The target was a DUF1653 domain-containing protein from the Patescibacteria group. Its site spanned strands and loops, mixing charged side chains with hydrophobic patches.

Target sequence: MKSLEIGAVYRHYKGTKVKVLFEAIQSETKEHLVIYMHLEDGIIWARPKHMFLENIILDGKEIERFEKIEQEILIKPR

Starting antibody Fv: VH: EVQLVQSGAEVKKPGESLKISCKGSGYSFTSRWIGWVRQMPGKGLEWMGIIYPGNSDTRYSPSFQGQVTISADKSITTAYLQWSSLKASDTAMYYCARLRGTTLPSAYDLWGQGTLVTVSS VL: DIVMTQTPLSSPVTLGQPASISCRSSQSLELSNEDDYLSWLQQRPGQPPRLLIYEALLRLSGVPDRFSGSGAGTDFTLKISRVEAEDVGVYYCMQSYELPYTFGGGTKVEIK

Modelled complex:
């Protein structure tokens, strides 16, 4: 399984950009979760870690469900 | 091998009880939801309900709530579908199926071979 | 409950020709501009259903590449690029966006 990078920005294959905040363990199922934030609206989501890191087959190509990307960090003076 | 193996075909009369089984093997049984699907002769698929064997969390379609009981015995990695009083209209093929993920928003990636239940007087 | 409407009901095709199956949901199956919780199942004569496509677009490992899914939101399509004899059967879409899960009425693919 690929490693998750806490604090990194990822792009969903539909283009949505997210920032990984932490990992968590679902108390009832014991499943490992990725806690992440949509950059557009700031809403925080959770998804099973194995699904977040999964490779998928789209249009005959194997790609990442969420691809880690380099993003310029905009530091706003305030 | 990863598989779901269902109990054999049943021939019953109206009013009789029945419990059919779905044994999962080759994977962590308690970490995946198991659903039940009905297919009446010559008809499409109908979702009946689902159970998480790890904690027995059970959800029913409103159409089947109170009509059947879904249960699991994790010590023998087996899920069950049960009627207390069968009707002729319960004649159908019944499938168990496993969700791909450990959470509800998923797809059924593994299916049992089916159990034919025939209810006639 | 989310209503799933499939068309056509029957799709007779010539071997080697494409087939296209449509599925429409009564509400969006897209979660948060991420995945669409729509899957496609194949049921060959006398067999249990088999998963082909999940999350509208994603082909399950081991499924031939002639099967592809497209669409988003409420409109989805399954395509078979070149129909083979083994593709005969009934195809169902299923939504797993919310309980109760619901199926389309099915599309019978047959060789003419």
């Amino acid at each position: 399984m690929k490693s998750l990078e806490i604090g990194a920005v990822y792009r969903h294959y539909k283009g949505t950009k997210v920032k990984v905040l932490f990992e968590a363990i679902q108390s009832e199922t014991k499943e490992h979760l990725v806690i992440y934030m949509h950059l557009e609206d700031g809403i925080i989501w959770a998804r099973p870690k194995h699904m977040f890191l999964e490779n998928i087959i789209l249009d005959g190509k194997e790609i990442e469900r969420f691809e880690k990307i380099e993003q310029e960090i905009l530091i706003k003076p305030r | 091998e990863v598989q779901l193996v269902q109990s054999g075909a049943e021939v019953k009369k109206p009013g009789e009880s029945l419990k059919i089984s779905c044994k999962g093997s080759g994977y962590s049984f308690t970490s995946r939801w198991i659903g039940w699907v009905r297919q009446m002769p010559g008809k499409g698929l109908e979702w009946m309900g689902i159970i998480y064997p790890g904690n027995s969390d059970t959800r029913y379609s409103p159409s089947f709530q109170g009509q059947v009981t879904i249960s699991a015995d994790k010590s023998i990695t087996t899920a069950y579908l049960q009627w207390s009083s069968l009707k002729a209209s319960d004649t159908a093929m019944y499938y168990c199926a496993r969700l791909r993920g450990t959470t509800l928003p998923s797809a059924y990636d593994l299916w049992g071979q089916g159990t034919l239940v025939t209810v006639s007087s | 409950d989310i209503v799933m409407t499939q068309t056509p009901l029957s799709s007779p095709v010539t071997l080697g020709q494409p087939a296209s199956i449509s599925c429409r949901s009564s509400q969006s199956l897209e979660l948060s501009n991420e995945d669409d919780y729509l899957s496609w199942l194949q049921q060959r004569p006398g067999q249990p259903p088999r998963l082909l496509i999940y999350e509208a677009l994603l082909r399950l490992s081991g499924v031939p590449d002639r099967f592809s899914g497209s669409g988003a939101g409420t409109d989805f399509t399954l395509k078979i690029s070149r129909v083979e004899a083994e593709d005969v059967g009934v195809y169902y879409c299923m939504q797993s966006y919310e309980l109760p899960y619901t199926f389309g009425g099915g599309t019978k693919v047959e060789i003419k």

Binder residues carry H: or L: for the heavy or light chain, target residues have no prefix, and numbering is sequential along each chain. All structures and binding effects here were computed, not measured.

At the start, light-chain acids faced Lys14, Arg47 and Arg65, light-chain leucines covered Tyr13, Ile56 and Leu58, and CDR-H3 reached Glu31 and Glu54. Each mutant was built on the incumbent, the best design so far.

The first change was H:threonine 103 to methionine, in CDR-H3, where threonine grazed Glu31 and Pro48. On its own, it appeared binding-neutral in the prediction and was not kept. Methionine rested against Pro48, apparently to little benefit.

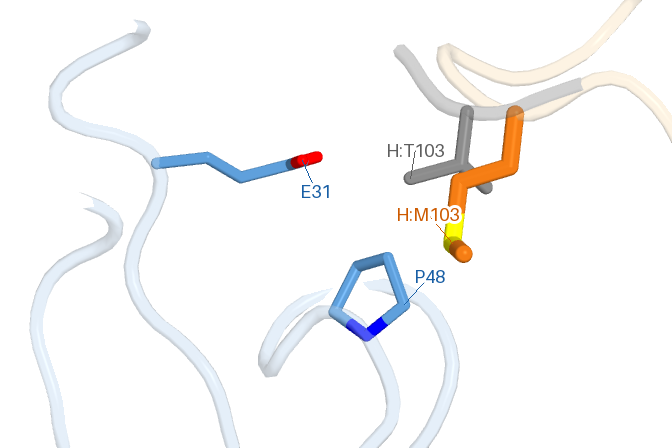
H:threonine 103 to methionine near Glu31 and Pro48, with the old side chain gray, the new orange and target residues blue. These views use one predicted model apiece and draw its polar contacts as dashes; the text counts only contacts that most of the models share.

Next, H:threonine 102 to serine was paired with L:arginine 59 to glutamine. The threonine had hydrogen-bonded to Glu31, while the arginine, in CDR-L2, skimmed Ile57 and Gly60. Put simply, this mutant was predicted to stick more tightly, and it became the incumbent. Serine kept the hydrogen bond, and glutamine lay against Ile57, bonding backbone to backbone. This comparison could not apportion the credit.

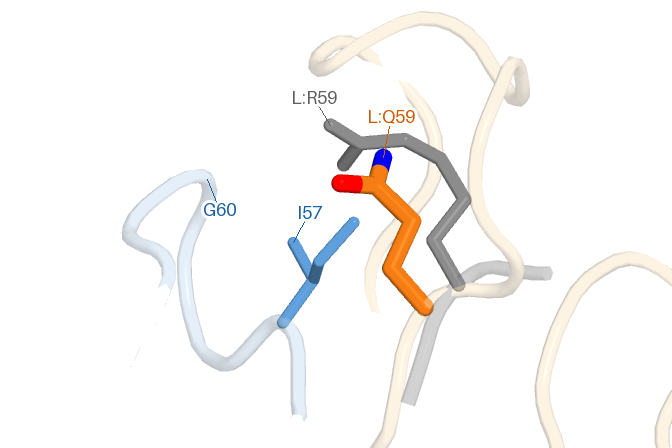
L:arginine 59 to glutamine, with Ile57 and Gly60.

L:tyrosine 54 to arginine replaced a framework residue on the fringe of Glu54, Ile56 and Arg65. As modeled, it left binding unaffected, and the incumbent stood. Arginine formed a salt bridge with Glu54 but approached Arg65, so attraction and repulsion may have canceled.

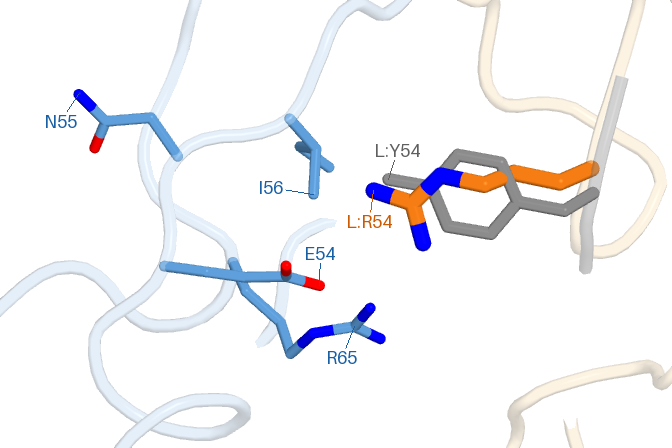
L:tyrosine 54 to arginine, with Glu54, Ile56 and Arg65.

H:threonine 103 to leucine revisited the glancing contact with Glu31 and Pro48. Judged against the incumbent, its predicted effect was neutral, and it was set aside. Leucine leaned on Pro48, much as methionine had.

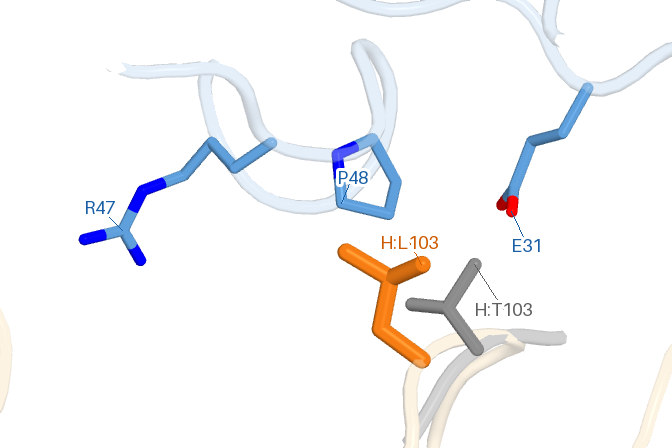
H:threonine 103 to leucine, with Glu31, Arg47 and Pro48.

L:glutamine 59 to phenylalanine came with L:leucine 60 to tyrosine. The glutamine had held Ile57, while the leucine had no stable partner. The mutant was a weaker predicted hit and was dropped. Phenylalanine preserved the Ile57 interactions and tyrosine stayed free of the target, so the contacts did not explain the decline.

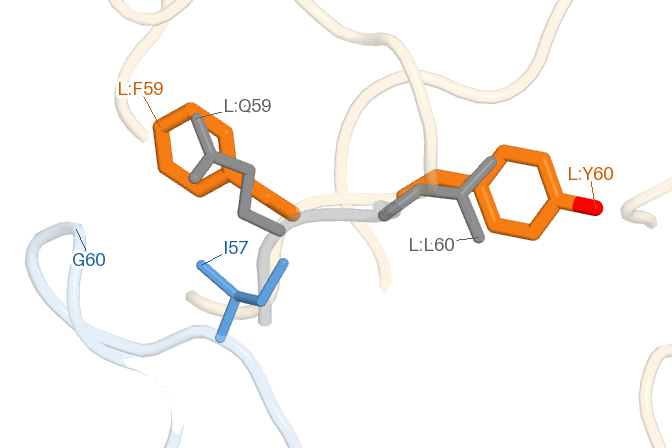
L:glutamine 59 to phenylalanine and L:leucine 60 to tyrosine, with Ile57 and Gly60.

L:leucine 58 to isoleucine altered a CDR-L2 residue nestled against the target's Tyr13, Ile56 and Leu58. Modeling suggested that the binder retained its affinity, and leucine stayed. Isoleucine lost the target's Leu58 but still covered Tyr13 and Ile56, which probably sufficed.

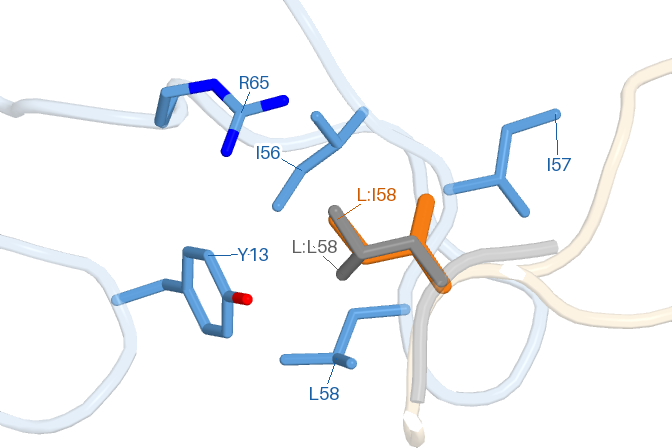
L:leucine 58 to isoleucine, with target Tyr13, Ile56 and Leu58.

L:tyrosine 54 to proline exchanged the framework side chain bordering Glu54, Ile56 and Arg65. Taken alone, it appeared binding-neutral in the model and was not adopted. Proline made no lasting target contact, suggesting that the tyrosine contributed little.

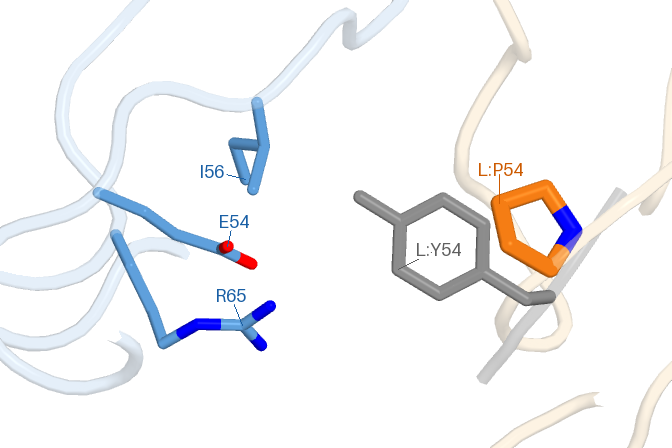
L:tyrosine 54 to proline, with Glu54, Ile56 and Arg65.

H:threonine 103 to glycine was combined with L:tyrosine 37 to phenylalanine, in CDR-L1. The threonine had brushed Glu31 and Pro48, and the tyrosine Arg47 and Met51. The binder was predicted to stick just as before, so neither change was kept. Neither replacement engaged the target, and L:Glu55 gained a hydrogen bond to Tyr13. The old, faint contacts seemed dispensable.

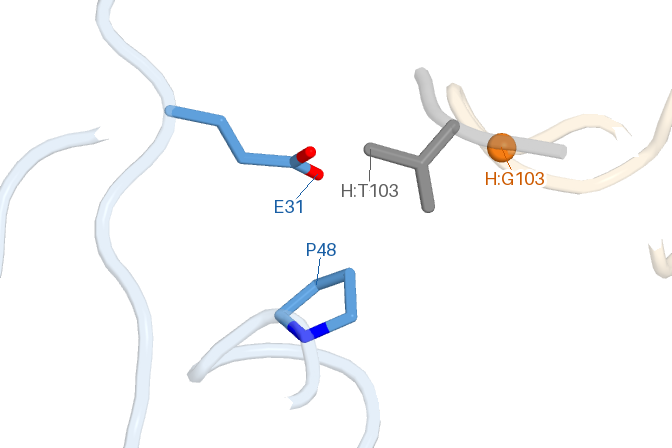
H:threonine 103 to glycine, with Glu31 and Pro48.

L:glutamate 34 to tryptophan accompanied L:leucine 58 to phenylalanine. The CDR-L1 glutamate had lain against His12 and Phe66, hydrogen-bonded to Tyr36 and His38, and paired with Arg47; the leucine had covered the patch around Ile56. As modeled, the pair impaired binding and was discarded. Tryptophan kept a backbone hydrogen bond to Lys14 and touched Thr16 and His38, while phenylalanine still met Tyr13 and Ile56. Losing glutamate's polar network was a plausible cause, but neither change was isolated.

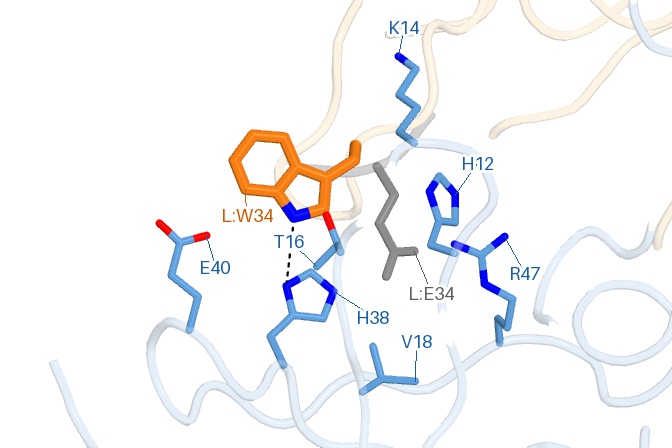
L:glutamate 34 to tryptophan, with Lys14, Thr16, His38 and Arg47.

L:glutamate 34 to tryptophan was then tried with L:asparagine 33 to lysine. Beside the glutamate's network, the asparagine had only skirted Thr16, His38 and Asp41. The predicted effect on binding was neutral, and the incumbent remained. Lysine formed a salt bridge with Glu40, and tryptophan now hydrogen-bonded to Thr16. These may have compensated for the glutamate, or the previous mutant may have suffered from its phenylalanine.

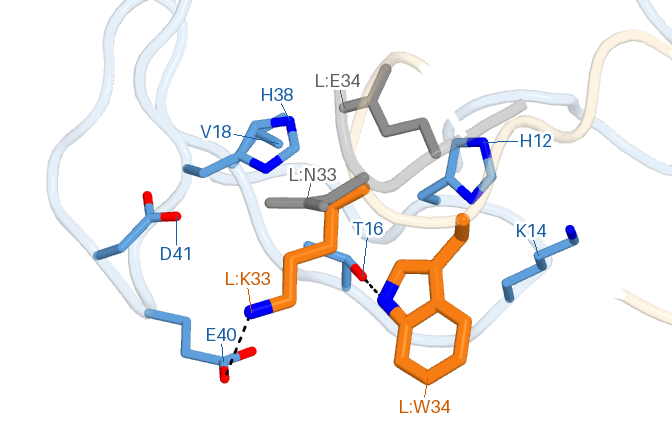
L:glutamate 34 to tryptophan and L:asparagine 33 to lysine, with His12, Thr16 and Glu40.

L:glutamate 30 to aspartate shortened a CDR-L1 acid that had no persistent target contact in the incumbent. This mutant was a stronger predicted hit and was carried forward. Aspartate also lacked a partner, although H:Thr103 gained hydrogen bonds to Glu31. Local contacts did not account for the gain.

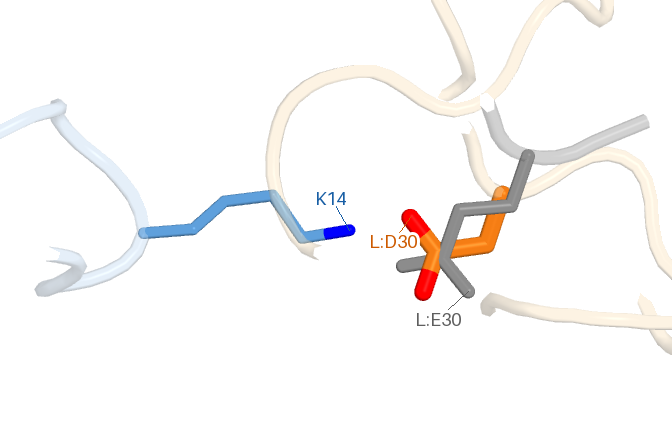
L:glutamate 30 to aspartate, with Lys14.

L:glutamate 34 to glycine and L:glutamine 59 to isoleucine altered, respectively, the network around Tyr36, His38 and Arg47 and the contact with Ile57. Modeling suggested a large loss of affinity, and both were dropped. Isoleucine maintained the Ile57 interactions, whereas glycine kept only the backbone bond to Lys14. H:Thr103 also lost its bonds to Glu31. Removing the glutamate side chain was the likelier cause, though it was not tested alone.

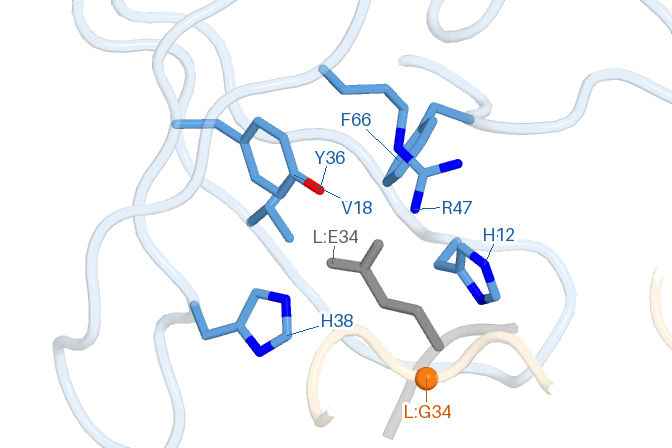
L:glutamate 34 to glycine, with His12, Tyr36, His38 and Arg47.

L:glutamine 59 to arginine restored the starting residue where glutamine lay along Ile57. By itself, it appeared to disfavor binding in the model, so glutamine stayed. Arginine retained the backbone bond but not the close fit against Ile57, suggesting that glutamine's fit had contributed to the earlier paired gain.

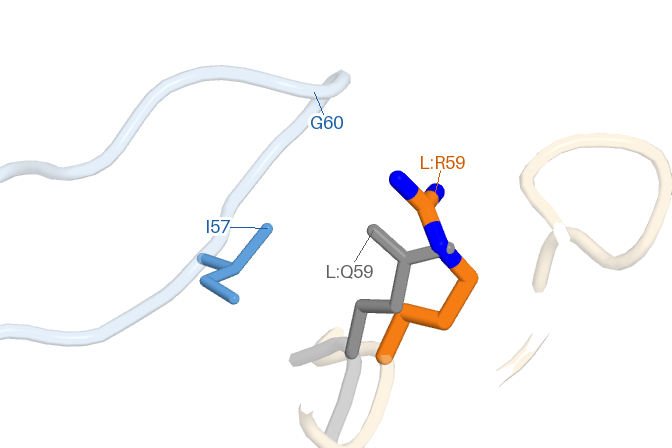
L:glutamine 59 to arginine, with Ile57 and Gly60.

L:aspartate 36 to lysine changed a CDR-L1 residue salt-bridged to Lys14. Put simply, the binder was predicted to stick less tightly, and the change was rejected. Lysine placed a positive charge near Lys14, probably turning attraction into repulsion. The bonds from L:Glu34 to Lys14 and from H:Thr103 to Glu31 also disappeared.

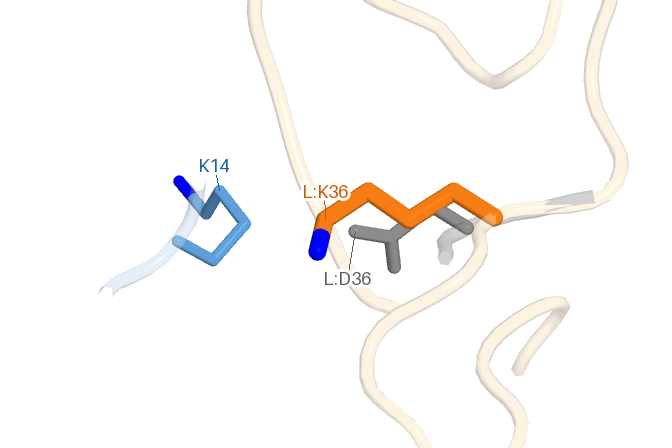
L:aspartate 36 to lysine, with Lys14.

H:glycine 101 to tyrosine added a side chain at a CDR-H3 position without regular target contact. As modeled, it enhanced binding, and this mutant became the incumbent. Tyrosine settled against His50, Met51 and Glu54 and hydrogen-bonded to Glu54 and Arg65. A ring filling unused space, tipped with a hydroxyl, likely outweighed the loss of H:Thr103's bonds to Glu31.

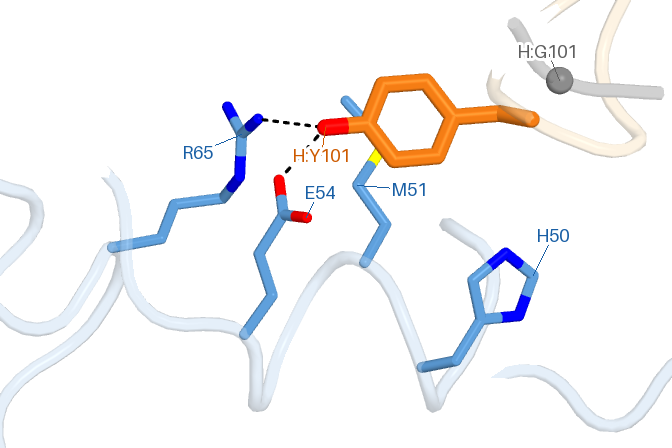
H:glycine 101 to tyrosine, with His50, Met51, Glu54 and Arg65.

L:leucine 58 to arginine was paired with L:serine 61 to arginine in CDR-L2. The leucine had covered the target's Tyr13, Ile56 and Leu58, while the serine scarcely reached Ile57. Against the incumbent, the predicted effect was a large reduction in binding, and neither was kept. L:Arg58 touched Ile56 and hydrogen-bonded to Tyr13, while L:Arg61 met Ile57 and paired with Glu62. Burying charge on a hydrophobic patch may have cost more than these contacts returned, though either change could have been responsible.

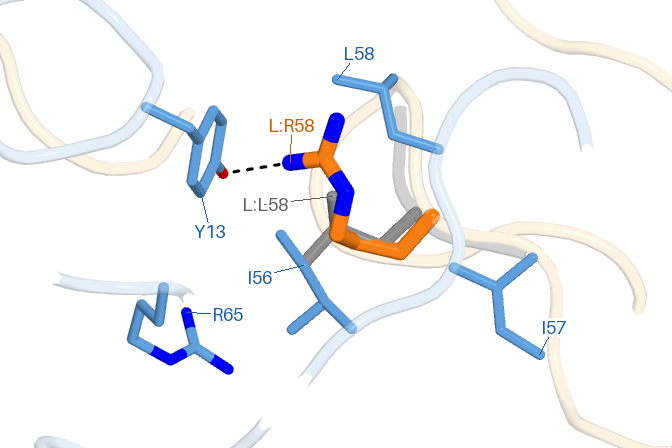
L:leucine 58 to arginine, with target Tyr13, Ile56, Leu58 and Arg65.

H:threonine 103 to valine replaced a residue that now rested on Pro48. The mutant was a comparable predicted hit, and threonine stayed. The similarly shaped valine kept that contact, suggesting that the hydroxyl was unnecessary here.

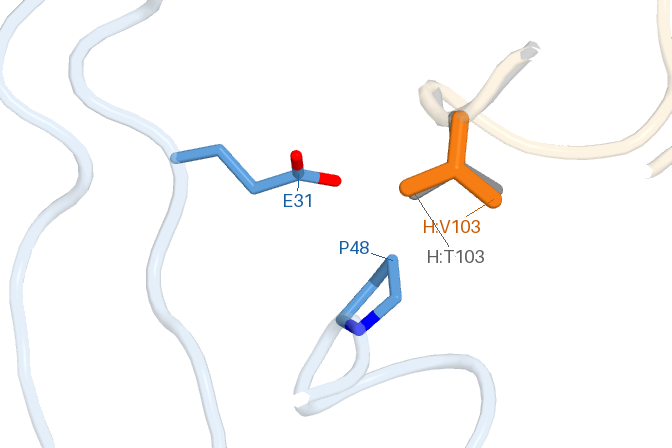
H:threonine 103 to valine, with Glu31 and Pro48.

The best design overall carried H:Tyr101, H:Ser102, L:Asp30 and L:Gln59. It was predicted to bind far better than the start, with a confidently modeled interface.

Final sequence: VH: EVQLVQSGAEVKKPGESLKISCKGSGYSFTSRWIGWVRQMPGKGLEWMGIIYPGNSDTRYSPSFQGQVTISADKSITTAYLQWSSLKASDTAMYYCARLRYSTLPSAYDLWGQGTLVTVSS VL: DIVMTQTPLSSPVTLGQPASISCRSSQSLDLSNEDDYLSWLQQRPGQPPRLLIYEALLQLSGVPDRFSGSGAGTDFTLKISRVEAEDVGVYYCMQSYELPYTFGGGTKVEIK

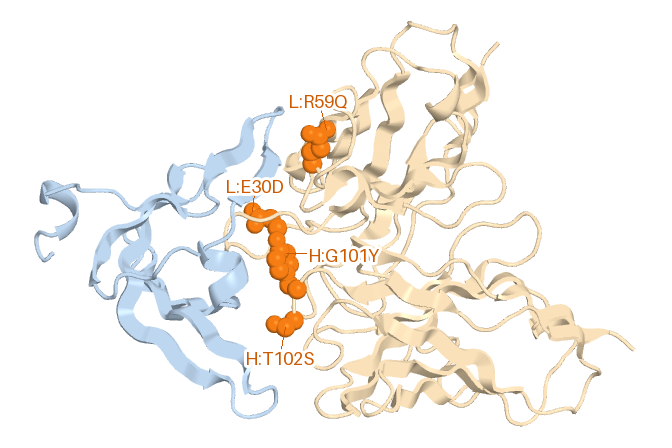
The final complex, with the target pale blue, the binder pale orange and side chains differing from the start as orange spheres.

For this target, the predictions favored acids facing its basic residues: L:Asp36 at Lys14, L:Asp35 at Arg47 and Arg65, and L:Glu55 at Arg65, although the latter two were never varied. They also favored keeping L:Glu34, whose side chain lay by His12 and Thr16 in the final model, without its earlier salt bridge. Aspartate was preferred at L:30 for reasons that remained unclear.

Elsewhere, they favored a branched hydrophobic residue at L:58 over Tyr13 and Ile56, glutamine at L:59 along Ile57, and tyrosine at H:101 against the helix bearing His50 and Met51. A small hydroxyl side chain at H:102 served Glu31, while H:103 and L:54 tolerated varied replacements without gain. The predictions argued against lysine at L:36 and arginine at L:59 and, from paired changes only, against stripping the side chain from L:34 or loading CDR-L2 with arginines or aromatic rings.